A phenylalanine on a loop, within reach of two binder helices at once, was the most distinctive residue of the site on this target, a C2H2-type domain-containing protein from Nitrospirota. Nearby, a helical stretch offered a second phenylalanine among small and polar side chains.

The target sequence: MTQIIRSGAFLQQCWSVHPLCVQIKRMAGDRTLVLICTSCKSAHHLALGMVTPQESAAQAPTGSAAGGAADRGAALLTDCVARHQAALTLRDMDVFQDLVRFRCAECRRHYEVTVSSFETHQR

The starting minibinder, 73 residues long: NELVELSAFWMRFIDEFIGQMKRIVERKKRRNPAYARAERLIEEYERAPAREKLALFERVERELKRLMRAERG

Computed backbone of the complex, before any changes:
Amino acid sequence: MTQIIRSGAFLQQCWSVHPLCVQIKRMAGDRTLVLICTSCKSAHHLALGMVTPQESAAQAPTGSAAGGAADRGAALLTDCVARHQAALTLRDMDVFQDLVRFRCAECRRHYEVTVSSFETHQR
Amino acid sequence: NELVELSAFWMRFIDEFIGQMKRIVERKKRRNPAYARAERLIEEYERAPAREKLALFERVERELKRLMRAERG
């Protein structure tokens, strides 16, 4: 029996309480990033909006990227998920702003991601 | 009934998160009466039985985000 919860607050709680149990699992074909929590036995589906790659965590995004830059960011994140899944970790999130940040230790790149919708699937 | 017991952790969490949203609404409604709707949803959440609380939690969060987004433009 699976509950579907339409809130990012549940991912935030999983990450806050057991961050090592939160793992990036895969990218779905409609630009949905899937994370799992092995402690809560939950899957967190993030429908991606804008993906902004950054080489430094301290560098604030300007927000004025060209349209091609947004497509490039999503492609880079998808590639990291496919090639460096274990090196990709959740670094920050703000549920009220629908923002999530990831870091890939292999690429040494951060991704700031806007999330258009969250779904938590609780088994 | 089984899911309610297995979700005790999540029930405590959504109560805590409602508390956070309630504090935001109390601050915001002093300058923006549109937040009164979010306050009424929170009150409905507080008096609802456990089986209804998740759906009400989602409604509160959605309304608060809508209001906060409207303020940003």

All structures and changes in binding described here came from computation, and none was measured experimentally.

At the start, the binder surrounded the target's loop residue Phe96 with Phe17, Met21 and Ile24 from helix 1 and Leu64, Lys65 and Met68 from helix 3. Its Trp10, Phe13, Ile14 and Phe57 gathered around target Phe10. Polar contacts included a hydrogen bond from Glu61 to target Ser7 and salt bridges from Lys65 and Arg69 to target Asp98. Each variant was built on the current lead, initially this design, and compared with it.

The first variant carried leucine in place of Ser7, tyrosine in place of Phe13 and asparagine in place of Phe57, and predicted binding was essentially unchanged. Tyr13 reached target Cys14 and Cys40 and hydrogen-bonded to His18, while Asn57 traded packing against target Phe10 for a hydrogen bond to the target's Ser7. Leu7, in a loop, made no lasting contact. Gains and losses may have cancelled, and the edits were dropped.

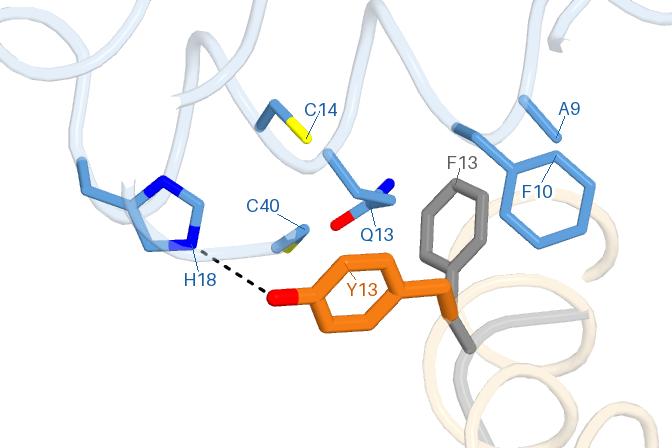
Tyrosine (orange, new) in place of Phe13 (gray, old), with target residues in blue, including Phe10, Gln13 and His18. Only one of the repeated predictions is pictured each time, with dashes for its possible hydrogen bonds; the description keeps to bonds found in a majority of the models.

With histidine in place of Ser7, aspartate in place of Ile14 and methionine in place of Phe17, predicted affinity decreased. Asp14 lost the contact with target Phe10, Met17 kept target Ala9 and Phe96 but not Val95, and His7 stayed clear of the interface. A carboxylate is a poor partner for an aromatic face, which makes Asp14 a plausible cause, although it was not tested alone.

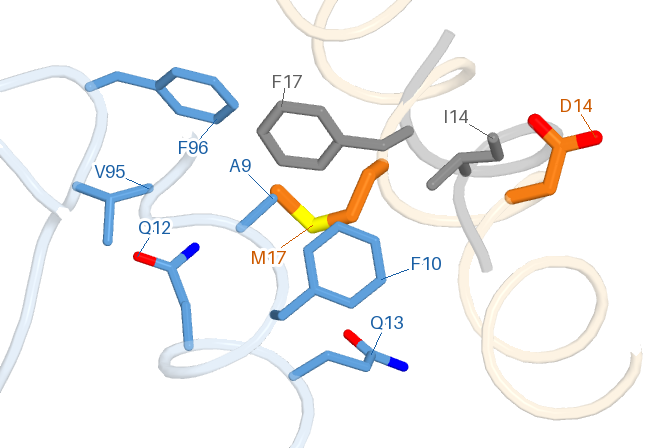
Methionine in place of Phe17 and aspartate in place of Ile14, with target Ala9, Phe10, Val95 and Phe96.

Alanine in place of Phe13, as a single edit, improved predicted binding. The methyl group on helix 1 still touched target Phe10 and Gln13, and the binder's Phe9, a turn away, now settled against target Cys14, Val17 and His18. Some packing was lost elsewhere, but removing the ring apparently let this part of the helix sit more favorably. This variant became the current lead.

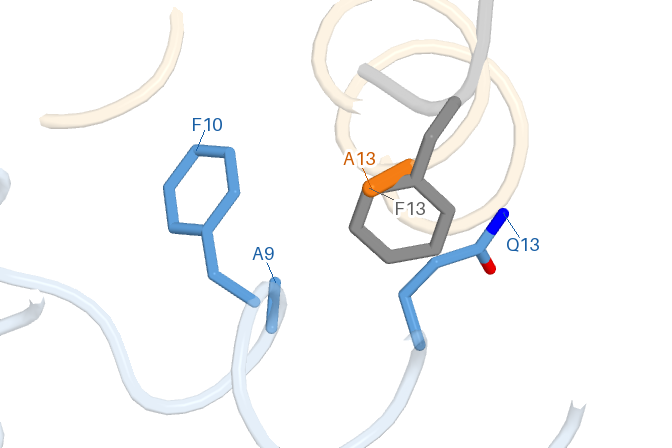
Alanine in place of Phe13, beside target Ala9, Phe10 and Gln13.

A variant with isoleucine in place of Val4, asparagine in place of Glu16 and alanine in place of Phe17 outperformed that lead in silico. Asn16 hydrogen-bonded to target Gln13, whereas Ile4 only grazed target Gln3 and Ala17 gave up most of the former ring's packing. Elsewhere, Gln20 formed a hydrogen bond to target Gln12, and Met68 and Arg72 engaged target Gln97. Less bulk may have let these partners meet, but the credit could not be divided. All three edits were carried forward.

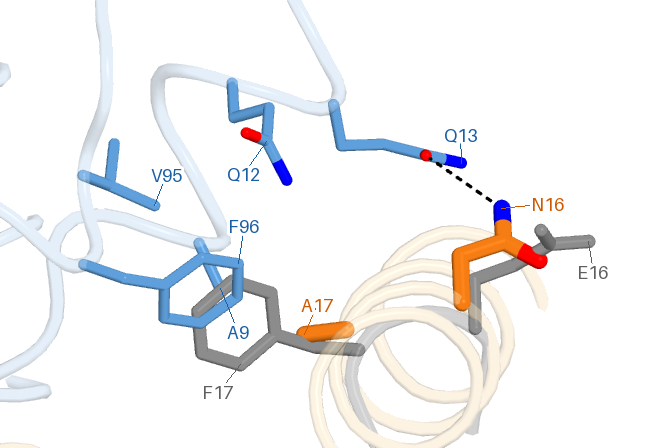
Alanine in place of Phe17 and asparagine in place of Glu16, near target Ala9, Gln12, Gln13 and Phe96.

Glutamate in place of Arg12 had a neutral predicted effect and was not kept. On helix 1, the arginine had only brushed target Gln13, and the glutamate hydrogen-bonded to it. Such a bond may gain little when it replaces bonds to water.

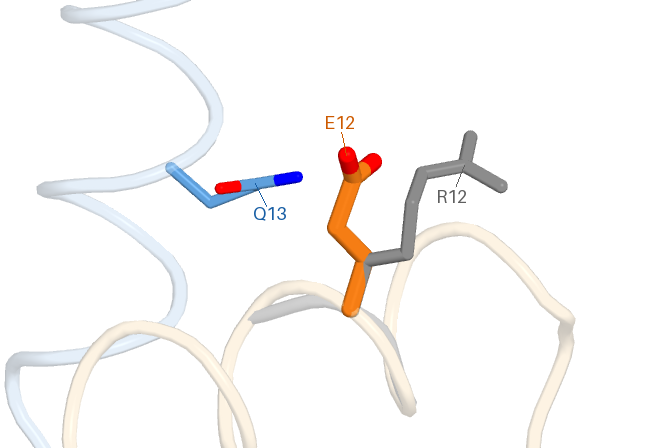
Glutamate in place of Arg12, next to target Gln13.

Leucine in place of Met68 left predicted affinity about level. The leucine maintained the helix 3 contact with target Phe96 but no longer reached Gln97, suggesting that this extra packing was dispensable. The current lead retained methionine.

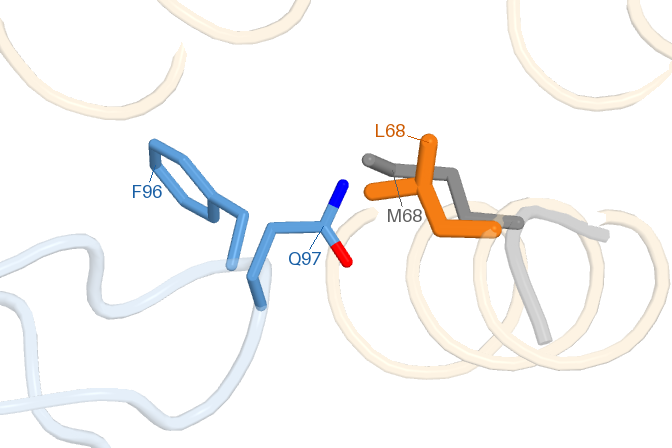
Leucine in place of Met68, with target Phe96 and Gln97.

When leucine in place of Phe9 was combined with tyrosine in place of both Phe57 and Glu61, predicted binding was greatly reduced. Phe9 had spanned target Gln13, Cys14, Val17, His18 and Cys40, of which leucine reached only Cys40. The tyrosines added packing and hydrogen bonds along the target's Ile5 to Phe10 stretch, but the binder shifted on its target. The new contacts seemingly could not make up for the disturbed seating of helix 1.

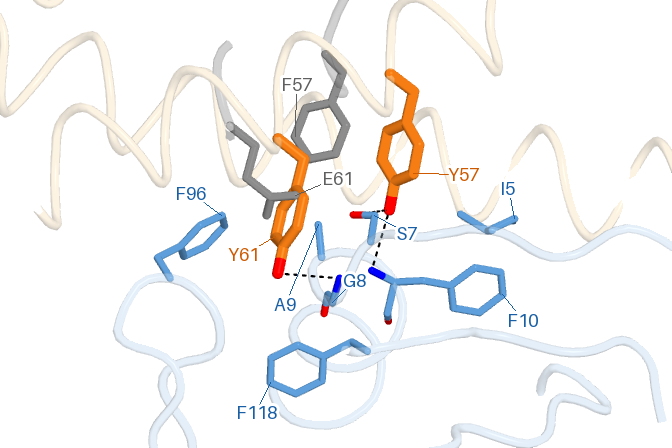
Tyrosines in place of Glu61 and Phe57, among target Ile5, Ser7, Gly8, Ala9, Phe10 and Phe96.

Leucine in place of Trp10, leucine in place of Ile24 and glutamine in place of Met68 together had a strongly negative predicted effect. Leu10 touched target Ile5 and Phe10 but lost Cys14, Cys40 and the hydrogen bond to Gln122. The binder's Ala13 and Ile14 also came away from target Phe10. Since Leu24 and Gln68 both still met target Phe96, the damage more likely arose around position 10.

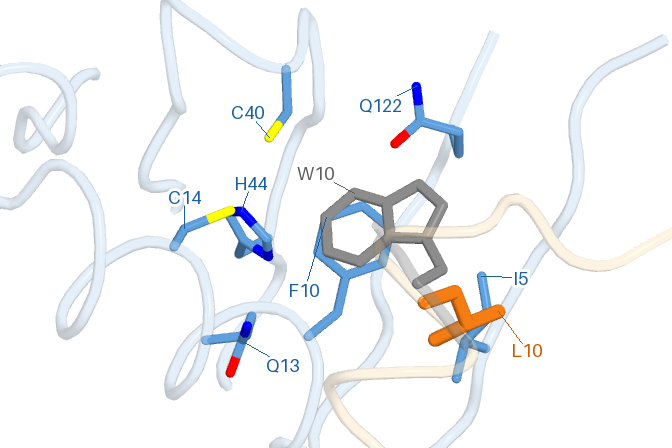
Leucine in place of Trp10, with target Ile5, Phe10, Cys14, Cys40 and Gln122.

Arginine in place of Gln20 decreased predicted affinity sharply on its own. Like the glutamine, this helix 1 arginine hydrogen-bonded to target Gln12 and lay against Phe96, and it even added packing with Gln12. The contacts did not explain the loss, though the added charge or length may have been unwelcome.

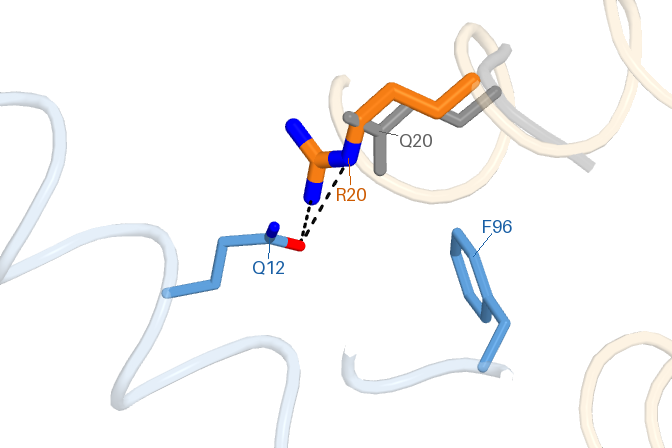
Arginine in place of Gln20, beside target Gln12 and Phe96.

The variant with asparagine in place of Arg12, lysine in place of Met21 and arginine in place of Glu61 underperformed badly in silico. Position 61 abandoned its hydrogen bond to target Ser7 for contacts with Val95 and Phe96 and a salt bridge to Asp98. The binder moved, and its Lys65 lost the hydrogen bond to the backbone of target Val95. Asn12 remained marginal, while Lys21 brought a charge near target Phe96. Either new cation could have been responsible.

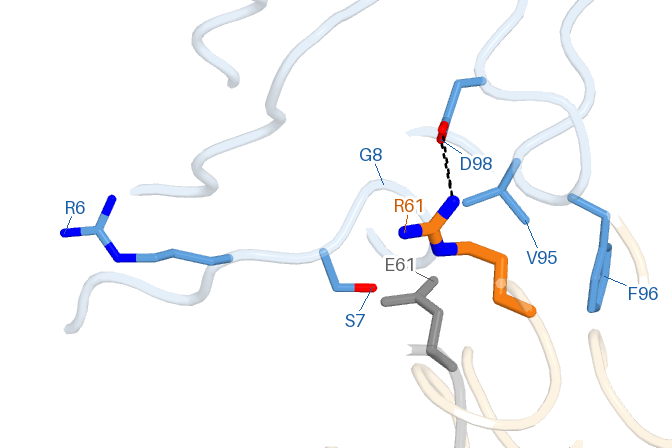
Arginine in place of Glu61, with target Ser7, Val95, Phe96 and Asp98.

With histidine in place of Leu3, predicted binding was unchanged, and the current lead stood. Neither side chain at this loop position made a persistent contact with the target.

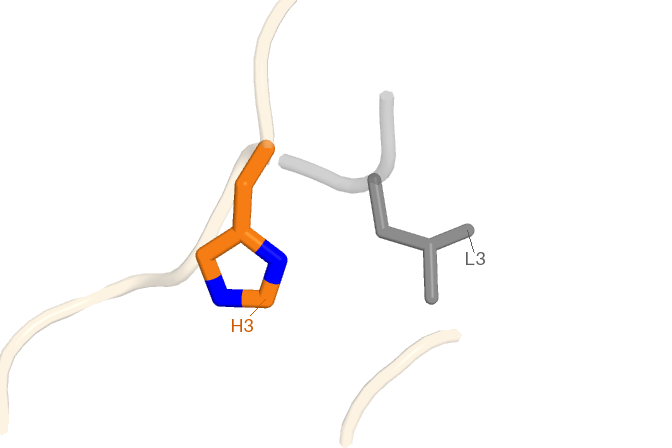
Histidine in place of Leu3, with the earlier binder superimposed on the new pose and no target residue near enough to draw.

Tyrosine in place of Ala13 caused a large decrease in predicted affinity. The ring kept contact with target Phe10 and Gln13 and extended to Cys40, but the binder's Phe9 lost target Cys14 and His18, and Trp10 lost Cys14 too. This supported the inference that a ring at position 13 competes with Phe9 for one patch. It also fitted the first variant, in which tyrosine had merely replaced another ring.

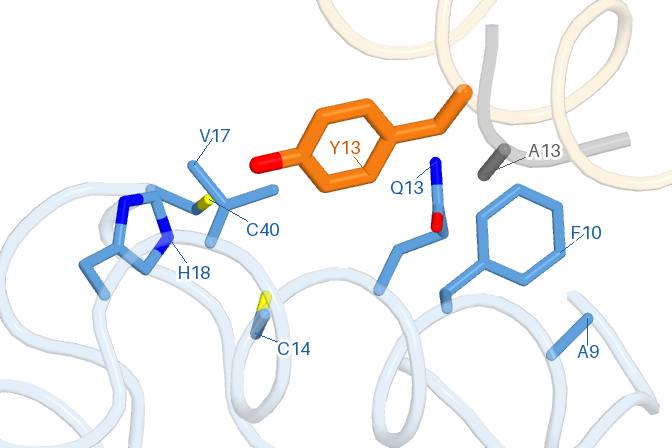
Tyrosine in place of Ala13, among target Phe10, Gln13, Cys14, His18 and Cys40.

For tyrosine in place of Trp10, valine in place of Met21 and leucine in place of Phe57, the predicted effect was strongly negative. Tyr10 preserved contact with target Phe10 and the hydrogen bond to Gln122 but missed Cys14 and Cys40. Val21 still met target Phe96, and Leu57 scarcely reached target Ser7 and Ala9. Shrinking three side chains together may have loosened the fit, and the Gln122 bond did not rescue it.

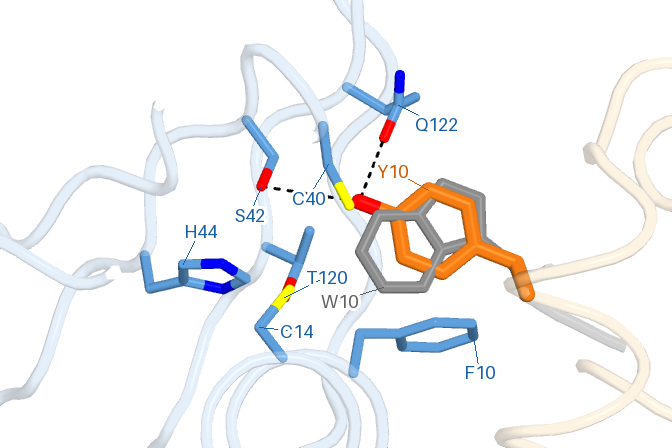
Tyrosine in place of Trp10, near target Phe10, Cys14, Cys40 and Gln122.

Serine in place of Ile4, phenylalanine in place of Met68 and histidine in place of Arg72 reduced predicted binding markedly. Ser4 stayed at the fringe, and Phe68 met target Phe96 and Gln97 as methionine had. The shorter His72 lost the hydrogen bond to target Gln97, and Gln20 slipped off target Phe96. The missing bond and crowding by the rigid new ring were both possible causes.

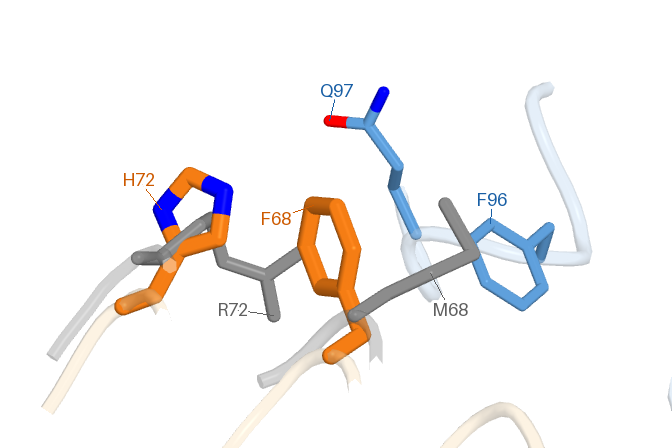
Phenylalanine in place of Met68 and histidine in place of Arg72, with target Phe96 and Gln97.

A variant bearing aspartate in place of Glu5, tryptophan in place of Phe57 and arginine in place of Lys65 underperformed by a wide margin in silico. Arg65 reproduced the lysine's bonds to the target's Val95 backbone and Asp98, but not its packing against Phe96. Trp57 kept target Ala9 while losing Ser7, and Asp5 lost a faint contact with target Gln3. The lysine's hydrocarbon stem may have mattered alongside its charge, though the larger ring at 57 could share the blame.

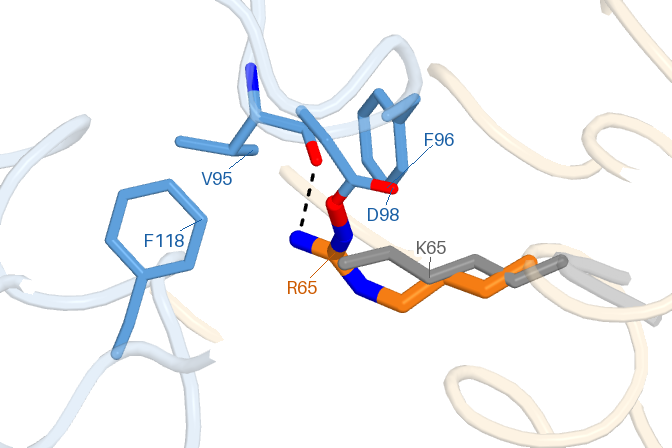
Arginine in place of Lys65, beside target Val95, Phe96 and Asp98.

With glutamine in place of Trp10, alanine in place of Glu43 and leucine in place of Glu58, predicted affinity increased, and all three edits were kept. Gln10 retained contact with target Phe10 and the hydrogen bond to Gln122 while releasing Cys14 and Cys40. Tyr10 had done much the same, so those contacts alone did not explain the gain. Ala43, on helix 2, lay away from the target, and Leu58 lightly touched target Ile5, Arg6 and Ser7. The binder's Ile4 and Leu54 now closed on target Ile5, so a more hydrophobic setting for that residue may have helped.

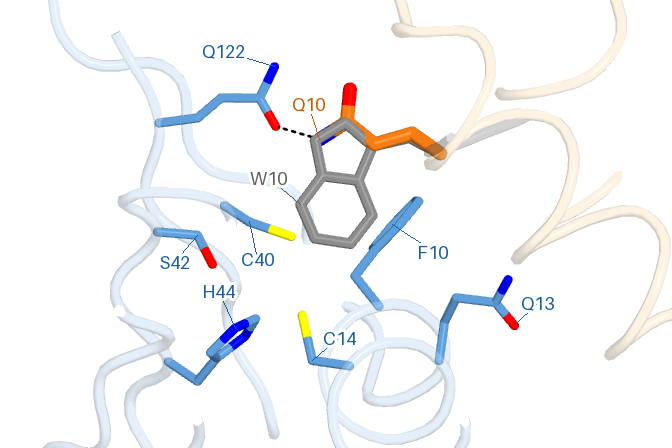
Glutamine in place of Trp10, with target Phe10, Cys14, Cys40 and Gln122.

This variant was the best overall, with a confidently modelled interface and predicted binding greatly improved over the start. Its accumulated edits were Ile4, Gln10, Ala13, Asn16, Ala17, Ala43 and Leu58.

The final sequence: NELIELSAFQMRAIDNAIGQMKRIVERKKRRNPAYARAERLIAEYERAPAREKLALFLRVERELKRLMRAERG

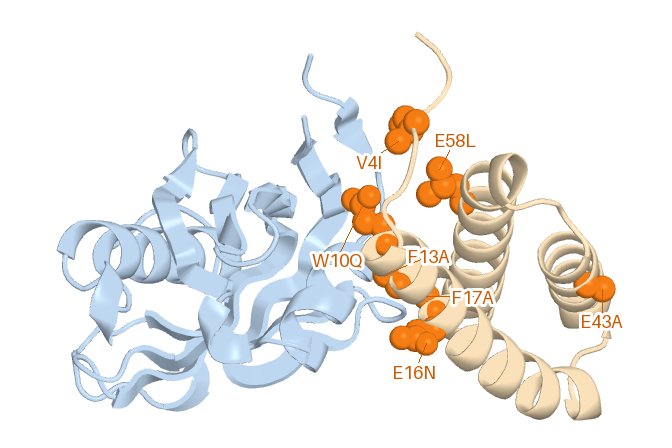
The whole final complex, with the target pale blue, the binder pale orange and the side chains that differ from the start as orange spheres.

The predictions favored a binder that covered both target phenylalanines without crowding them. Around target Phe96, that meant nonpolar Met21 and Ile24, a glutamine at 20 that also bonded to target Gln12, and a lysine at 65 that also engaged target Val95 and Asp98. Over target Phe10, it meant a small residue at 13, a hydrophobic one at 14, and glutamine or tryptophan at 10 to reach target Gln122, with Phe9 spread over the adjoining Cys14 and His18 patch of the target. At the edges, Asn16, Glu61 and Arg72 supplied hydrogen bonds to target Gln13, Ser7 and Gln97, respectively, while Ile4 and Leu54 covered target Ile5 and Phe57 covered target Ala9. Methionine or leucine served at 68.

The clearest things to avoid were a ring at binder position 13 and arginine at 20, each tested alone. Combined edits argued more tentatively against charges at 14 and 21, leucine at 9 or 10, and replacement of Glu61, Lys65 or Arg72.